# Substitutions in a nanobody designed against UPF0235 protein DGT21_01215

The target is UPF0235 protein DGT21_01215 from the Terrabacteria group, possibly a single domain of it.

Target sequence: MAAIRLPLRVTPKASRDEIIGWRNERLAVKVTAPPVEGAANEAVIKLLSKTLKLRASDLSIVSGHNSRDKVIAIDGCDMGQLREKLARALES

Starting nanobody, numbered sequentially along the chain: QVQLVESGGGLVQPGGSLRLSCAASGFTDSYDSMGWFRQDPGKEREFVAALVWSSGSTAYADSVKGRFTISRDNAKNTLYLQMNNPKPEDTAVYYCARALFPIRTLREEMVNYWGQGTQVTVSS

A model of the two together, with the target as the first chain:
Amino acid sequence: MAAIRLPLRVTPKASRDEIIGWRNERLAVKVTAPPVEGAANEAVIKLLSKTLKLRASDLSIVSGHNSRDKVIAIDGCDMGQLREKLARALES
Amino acid sequence: QVQLVESGGGLVQPGGSLRLSCAASGFTDSYDSMGWFRQDPGKEREFVAALVWSSGSTAYADSVKGRFTISRDNAKNTLYLQMNNPKPEDTAVYYCARALFPIRTLREEMVNYWGQGTQVTVSS
């Protein structure tokens, strides 16, 4: 199963960690971590892992390590499963 | 298993036309995007055109606007690139690409699946 490539837009230093929804063809997320030295990157991985119920070891940043616009590789999950997880995360 | 198979490449004269096809199998998600990239030896892949499968929404590189048309046949699960008025600068290996999200302006890093490529040569 090929890893899914999920495009993200990250807002650091937010009031809370949260998956917001789709904006401009990227999944918008907020993290409380500052935009320094990989802190935001670690917070993004933790947020996705916790909220989507995915193992952190199955998630990696494949593009945009130093950018708000990132691409995340997701292993161990097919597209149908990921859509269901995202739908639940964005519910009400 | 997802497969992307390009066909239709070859030699074309400037001002002529050529149609590339990309047959997709093993996946039919209506929310993904497909597109075309091209590459000269020793250079990075360049975005050419993309289409969001569900909506039919498209995007083109400035260098091909007005000359190339991306389209689809949903029943055949096939993507096309109609290349009108090709120029020598359009000579490249053309790759079919598939992203799993509805993205019009694809970037290489968003692509999940690539075809093997088909050579297009525009004579000078």

All structures are computed, and every statement about binding rests on a prediction of the interface rather than a measurement.

## 1. Candidate D29E/V111F

In the starting binder, D29 of CDR1 forms a salt bridge with target R83, and V111 of CDR3 grazes target R5. Of the starting design and this candidate, the former is predicted to be by far the better binder and remains the current lead. The candidate has no reliable bound model. Glutamate keeps the charge but extends it, while phenylalanine adds bulk, and either could disturb the fit.

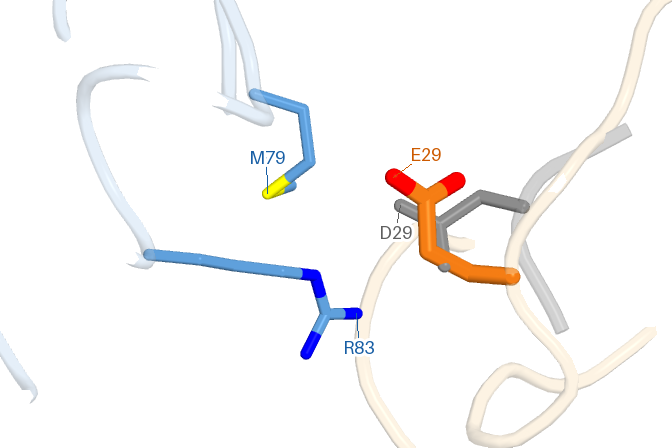
D29E near target M79 and R83, with the old side chain gray, the new one orange and target residues blue. Each close-up shows one of several predicted models, with close polar atoms joined by dashes; the text follows the consensus of the predictions, so the two can differ.

## 2. Candidate P102D/N112Y

Both sites lie in CDR3: P102 brushes target E25, while N112 hydrogen-bonds to the backbone of target A3 and R5 and rests against R5. Modelling suggests much poorer binding, and the pair is dropped. No dependable pose emerges. Aspartate may be repelled by target E25, and tyrosine may be too large to sit against the target backbone.

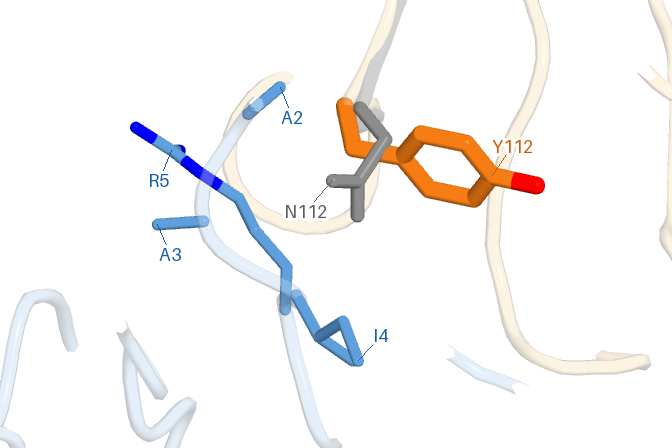
N112Y laid onto the earlier design's pose, beside target A2, A3, I4 and R5.

## 3. Candidate F101Y/N112Q

Binder F101, in CDR3, lies against target I4, R5, L6, P7, W22 and M79, and N112 bonds to the neighbouring target backbone. With both substitutions, the binder is predicted to bind far more loosely, so the current lead stands. The placement is uncertain. Both side chains grow, which suggests little spare room at one site or both.

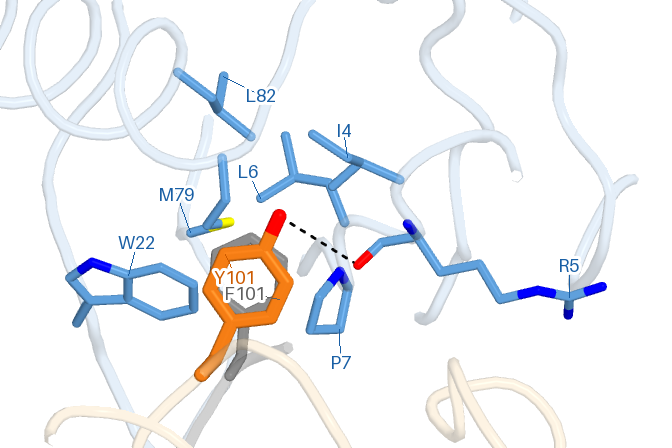
F101Y among target I4, R5, L6, P7, W22, M79 and L82.

## 4. Candidate F101G/N112S

These substitutions remove the F101 ring from its largely hydrophobic target patch and shorten the side chain that bonds to target A3 and R5. Of the two designs, the candidate is predicted to bind far better, and it becomes the current lead.

G101 only skims target W22, while S112 keeps a hydrogen bond to the target R5 backbone and packs against I4. Binder L100 trades target I4 for L82, binder P102 settles against target W22, and binder T105 gains a hydrogen bond to target E25. Smaller residues may let CDR3 seat better as a whole, although neither substitution can be credited alone.

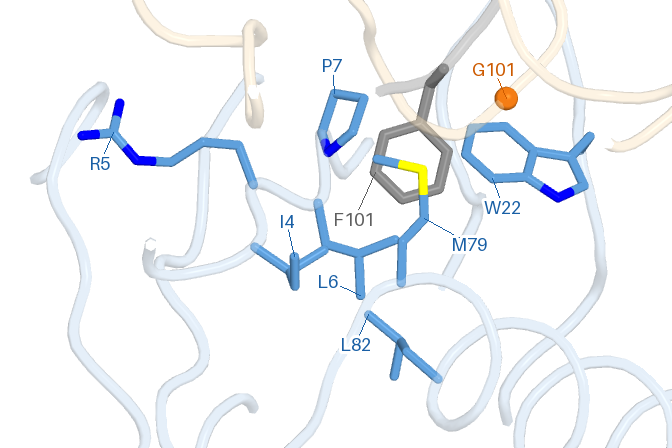
F101G with target I4, R5, L6, P7, W22, M79 and L82.

## 5. Candidate I103V/R104T

In CDR3, I103 contacts target P7 and E25, and R104 engages E25 through a salt bridge and a backbone hydrogen bond. The calculation suggests essentially unchanged binding, and the current lead is kept. V103 retains E25 but loses P7. T104 preserves the backbone bond and replaces the salt bridge with a hydrogen bond, so a neutral polar group may suffice here.

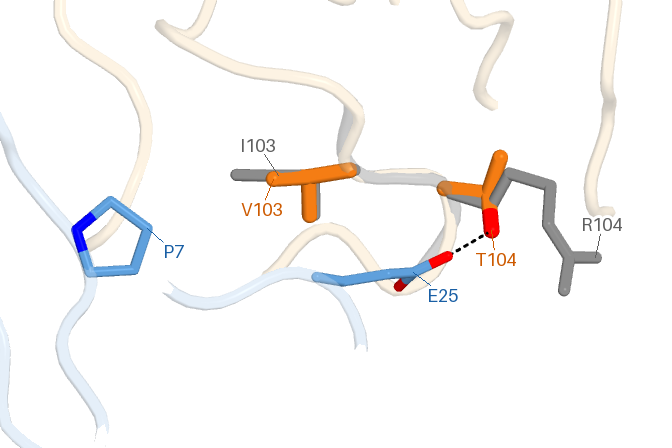
I103V and R104T beside target P7 and E25.

## 6. Candidate A99Y/E109W

Binder A99 lightly touches target M79. Further along CDR3, E109 makes a backbone hydrogen bond with target R5 and lies on strand residues S63 and V71. Once both are replaced, the binder is expected to hold the target far more weakly, and the pair is discarded. No trustworthy complex is obtained, perhaps because one or both aromatic rings crowd the interface.

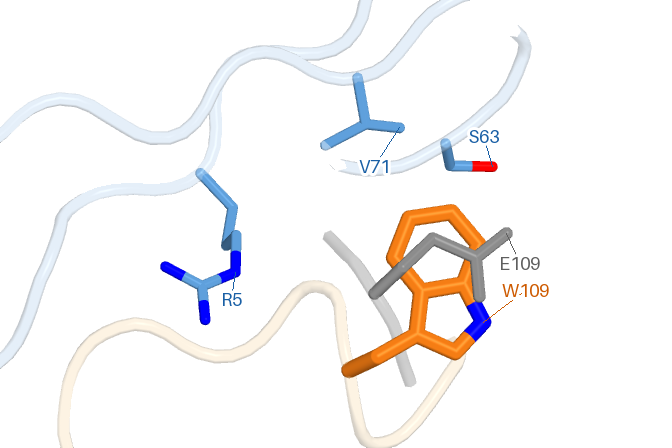
E109W near target R5, S63 and V71.

## 7. Candidate S112D/Y113F

Binder S112 contacts target I4 and bonds to the R5 backbone. Its CDR3 neighbour Y113 covers target A2, I4 and M79 and hydrogen-bonds to the M79 backbone. Between this candidate and the current lead, the prediction strongly favors the lead. The candidate cannot be placed with confidence. Aspartate brings charge beside hydrophobic I4 and phenylalanine lacks the hydrogen-bonding hydroxyl, so either may be costly.

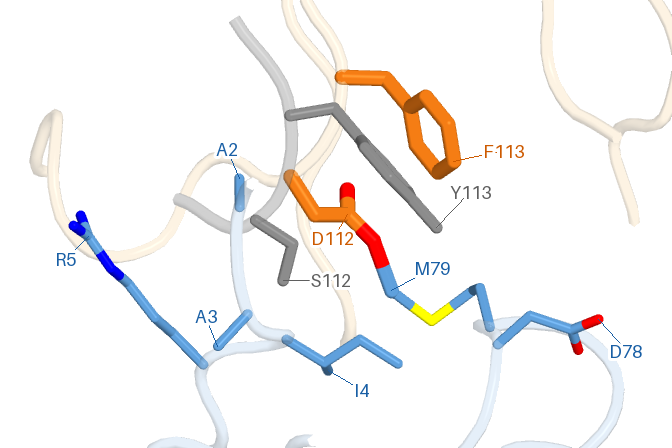
S112D and Y113F with target A2, A3, I4, R5, D78 and M79.

## 8. Candidate R98P/R107K

CDR3 residues R98 and R107 sit near like charges, target R83 and R26 respectively. Modelling points to poorer binding, and neither substitution is kept. P98 barely reaches target M79, and K107 remains close to R26. Binder D29 gains a backbone hydrogen bond with target R83, while binder E109 gains a salt bridge with target R26 and swaps packing on S63 for a hydrogen bond. These contacts do not explain the decline, though proline may strain the base of the loop.

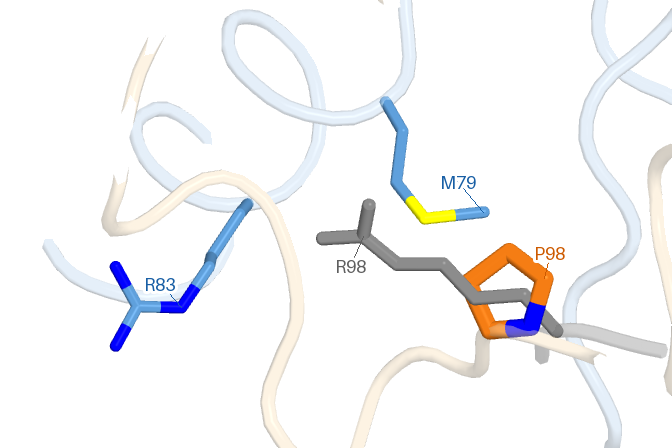
R98P near target M79 and R83.

## 9. Candidate L100V/I103M

Within CDR3, L100 rests on target helix residues M79 and L82, and I103 on P7 and E25. Carrying both changes, the binder is predicted to bind much more loosely, leaving the current lead in place. The new residues keep those partners and V100 adds target W22, but the pose shifts. Binder T105 loses its hydrogen bonds to target E25, and binder M110 leaves target P7. Altered side-chain shapes may therefore displace the rest of the loop.

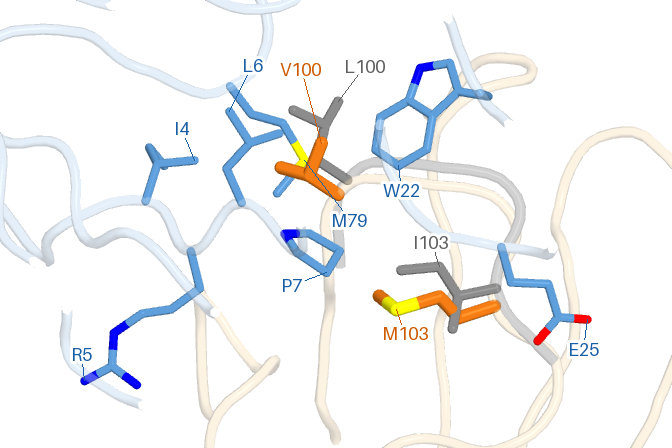
L100V and I103M with target I4, R5, L6, P7, W22, E25 and M79.

## 10. Candidate R98N/G101R

In the binder's CDR3, R98 lies near target R83, and G101 just reaches target W22. The current lead is predicted to be much the better binder of the two and is retained. The candidate yields no credible pose. Asparagine removes a like charge, but arginine at 101 probably forces a long, charged side chain into a close, largely hydrophobic site.

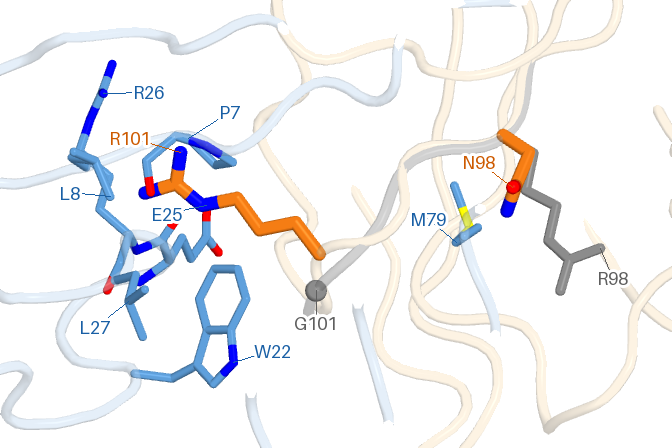
G101R and R98N laid onto the earlier design's pose, near target P7, L8, W22, E25, R26, L27 and M79.

## 11. Candidate I103L/S112N

Binder I103 contacts target P7 and E25, while S112, which here reverts to its starting identity, meets target I4 and the R5 backbone. The computation suggests far poorer binding, and the pair is set aside. No firm pose is found. Asparagine may no longer fit the reseated CDR3, or leucine's different branching may disturb the loop.

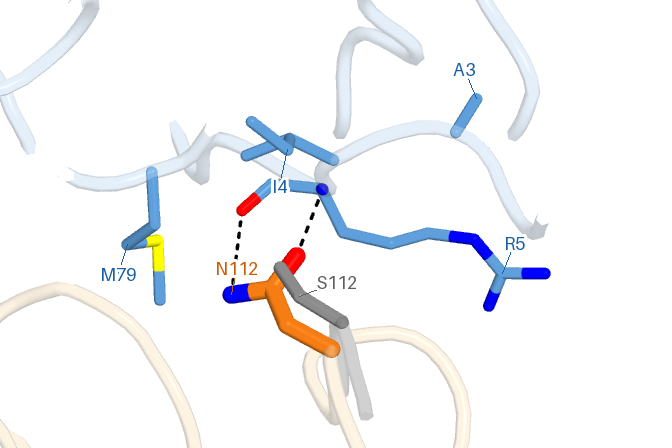
S112N beside target A3, I4, R5 and M79.

## 12. Candidate L100E/M110F

Both CDR3 residues make nonpolar contacts, L100 with target M79 and L82, and M110 with target P7. After substitution, the binder is expected to bind far less tightly, so the current lead is unchanged. The bound arrangement is unresolved. A carboxylate is a poor match for the hydrophobic helix surface, and the rigid ring at 110 may add to the cost.

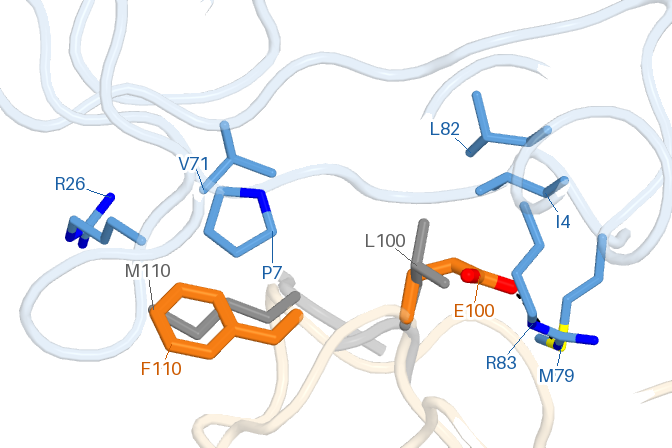
L100E and M110F with target I4, P7, R26, V71, M79, L82 and R83.

## 13. Candidate D32G/V111L

Binder D32, in CDR1, forms a salt bridge with target R83, and V111 in CDR3 grazes target R5. Of the two designs, the current lead is the better predicted binder and is kept. G32 has no stable target contact, and L111 remains marginal. Binder Y31 gains a hydrogen bond to target W22, while binder E109 loses its packing on target S63. The missing salt bridge is a plausible cause.

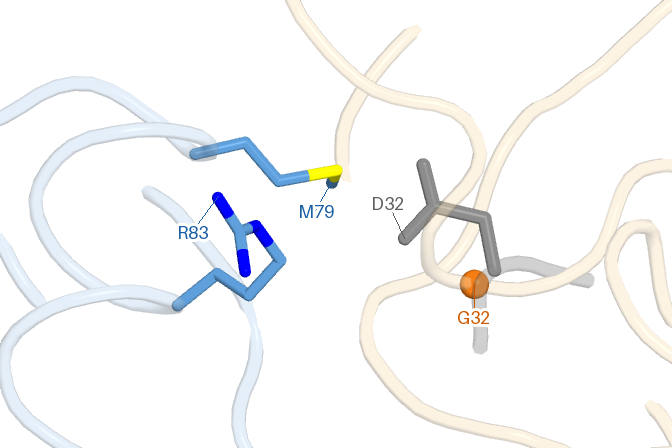
D32G near target M79 and R83.

## 14. Candidate R98E/A99V

At the start of CDR3, R98 sits close to target R83, and A99 brushes target M79. Modelling indicates much poorer binding, and neither change is carried forward. No convincing complex forms, although charge reversal might seem to suit R83. The arginine may have a structural role, or branched valine may crowd the loop.

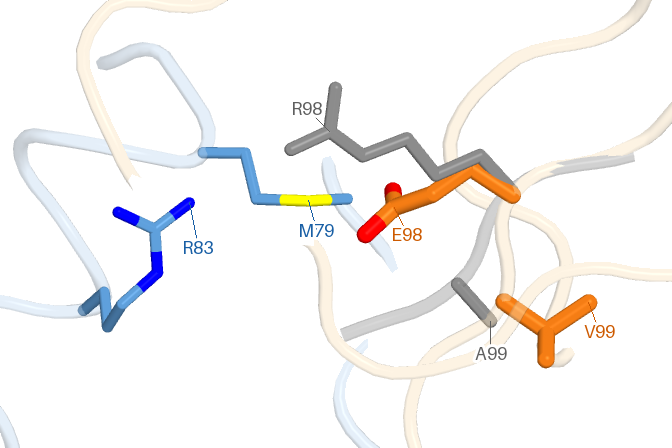
R98E and A99V laid onto the earlier design's pose, near target M79 and R83.

## 15. Candidate R104T/E109I

Binder R104 pairs with target E25, and E109 lies on target S63 and V71 while making a backbone hydrogen bond with R5. With these CDR3 substitutions, the binder is predicted to bind more tightly, and the candidate becomes the current lead.

T104 hydrogen-bonds to E25 and keeps its backbone bond. I109 preserves the R5 bond and extends its packing to target V62, although binder M110 loses target P7. Isoleucine plausibly suits this partly nonpolar strand surface better than glutamate. R104T also appears in the neutral candidate 5, which hints at a contribution from E109I without isolating it.

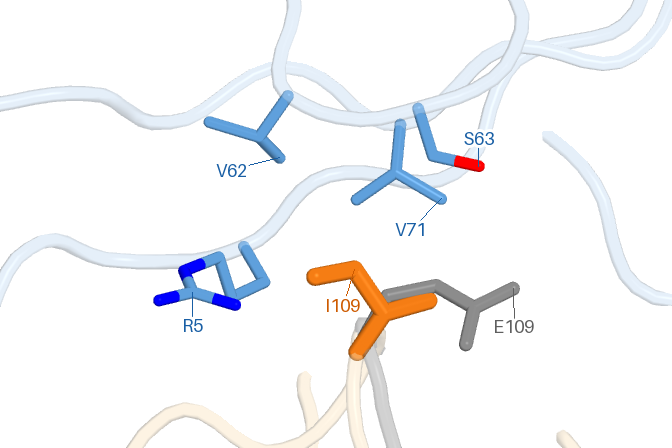
E109I with target R5, V62, S63 and V71.

## 16. Candidate D32W/Y113F

D32 in CDR1 forms the salt bridge with target R83, and Y113 in CDR3 contacts target A2, I4 and M79, bonding to the M79 backbone. The comparison predicts the current lead to be by far the better binder, so it stays. W32 and F113 both pack on M79, but the salt bridge, the hydrogen bond and the A2 and I4 contacts disappear. Binder R98 withdraws from target M79 and R83, and binder L100 gains target L6. Nonpolar contact apparently cannot replace these polar anchors.

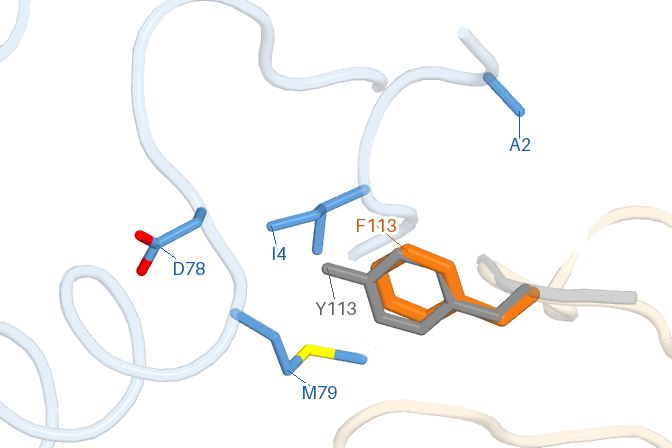
Y113F beside target A2, I4, D78 and M79.

## 17. Candidate V111Q/Y113L

Near the end of CDR3, V111 skims target R5, while Y113 spans target A2, I4 and M79. The calculation suggests far weaker binding, and the pair is not adopted. The pose is indeterminate. Leucine offers neither tyrosine's ring nor its hydroxyl, a likely loss, though glutamine may also contribute.

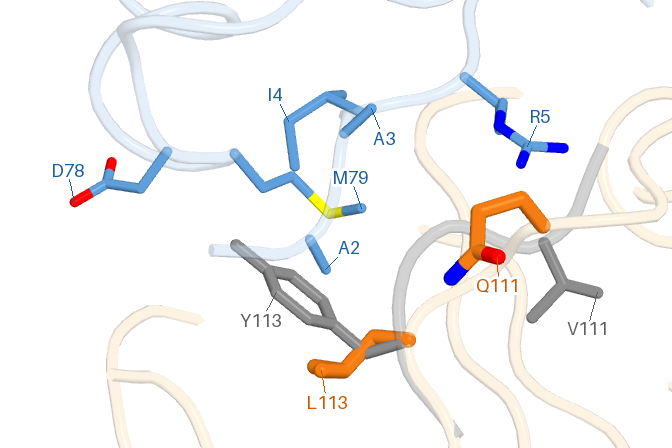
Y113L and V111Q laid onto the earlier design's pose, near target A2, A3, I4, R5, D78 and M79.

## 18. Candidate I103F/Y113W

Binder I103 lies against target P7 and E25, and Y113 bonds to the target M79 backbone. With larger aromatics at both CDR3 sites, the binder is predicted to bind much more loosely, and the current lead holds. No reliable placement results. Either ring may be too bulky, and tryptophan is unlikely to reproduce tyrosine's hydrogen-bond geometry.

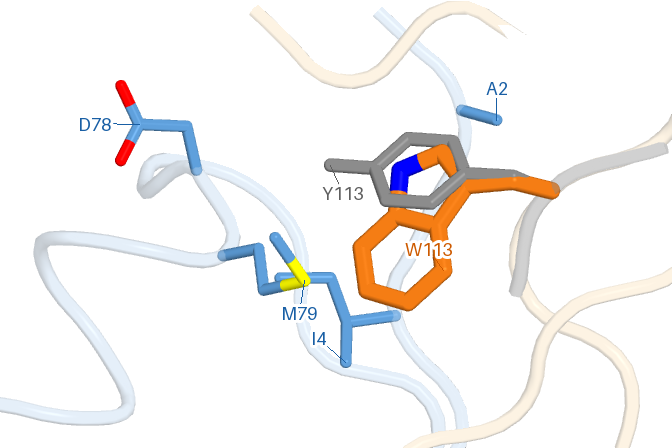
Y113W near target A2, I4, D78 and M79.

## The best design and what the target favors

The best design is candidate 15, which carries F101G, R104T, E109I and N112S. It has a confidently modelled interface and is predicted to bind far better than the starting nanobody.

Final sequence: QVQLVESGGGLVQPGGSLRLSCAASGFTDSYDSMGWFRQDPGKEREFVAALVWSSGSTAYADSVKGRFTISRDNAKNTLYLQMNNPKPEDTAVYYCARALGPITTLREIMVSYWGQGTQVTVSS

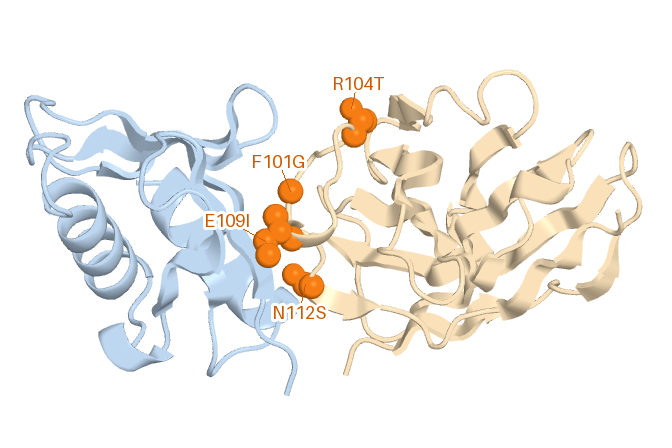
The whole final complex, with the target pale blue, the binder pale orange and side chains that differ from the start shown as orange spheres.

Because substitutions come in pairs, individual preferences are inferences. The predictions favor a CDR3 that lies close to the target, with glycine at 101 and serine at 112 beside target I4 and the R5 backbone. They favor aliphatic residues on nonpolar surfaces: binder L100 on target M79 and L82, I103 at target P7, and I109 on target V62, S63 and V71. Binder P102 adds packing against target W22.

The favored polar anchors are binder T104 and T105 at target E25, the Y113 hydrogen bond to the target M79 backbone, and binder D32 paired with target R83, which binder S30 also hydrogen-bonds. Binder R98 is best retained despite the nearby positive charge, since every candidate replacing it is predicted to bind worse.

The predictions disfavor bulky side chains at binder positions 99, 101 and 112, large aromatics at 103 and 109, charge at 100, and any tested replacement of D32 or Y113.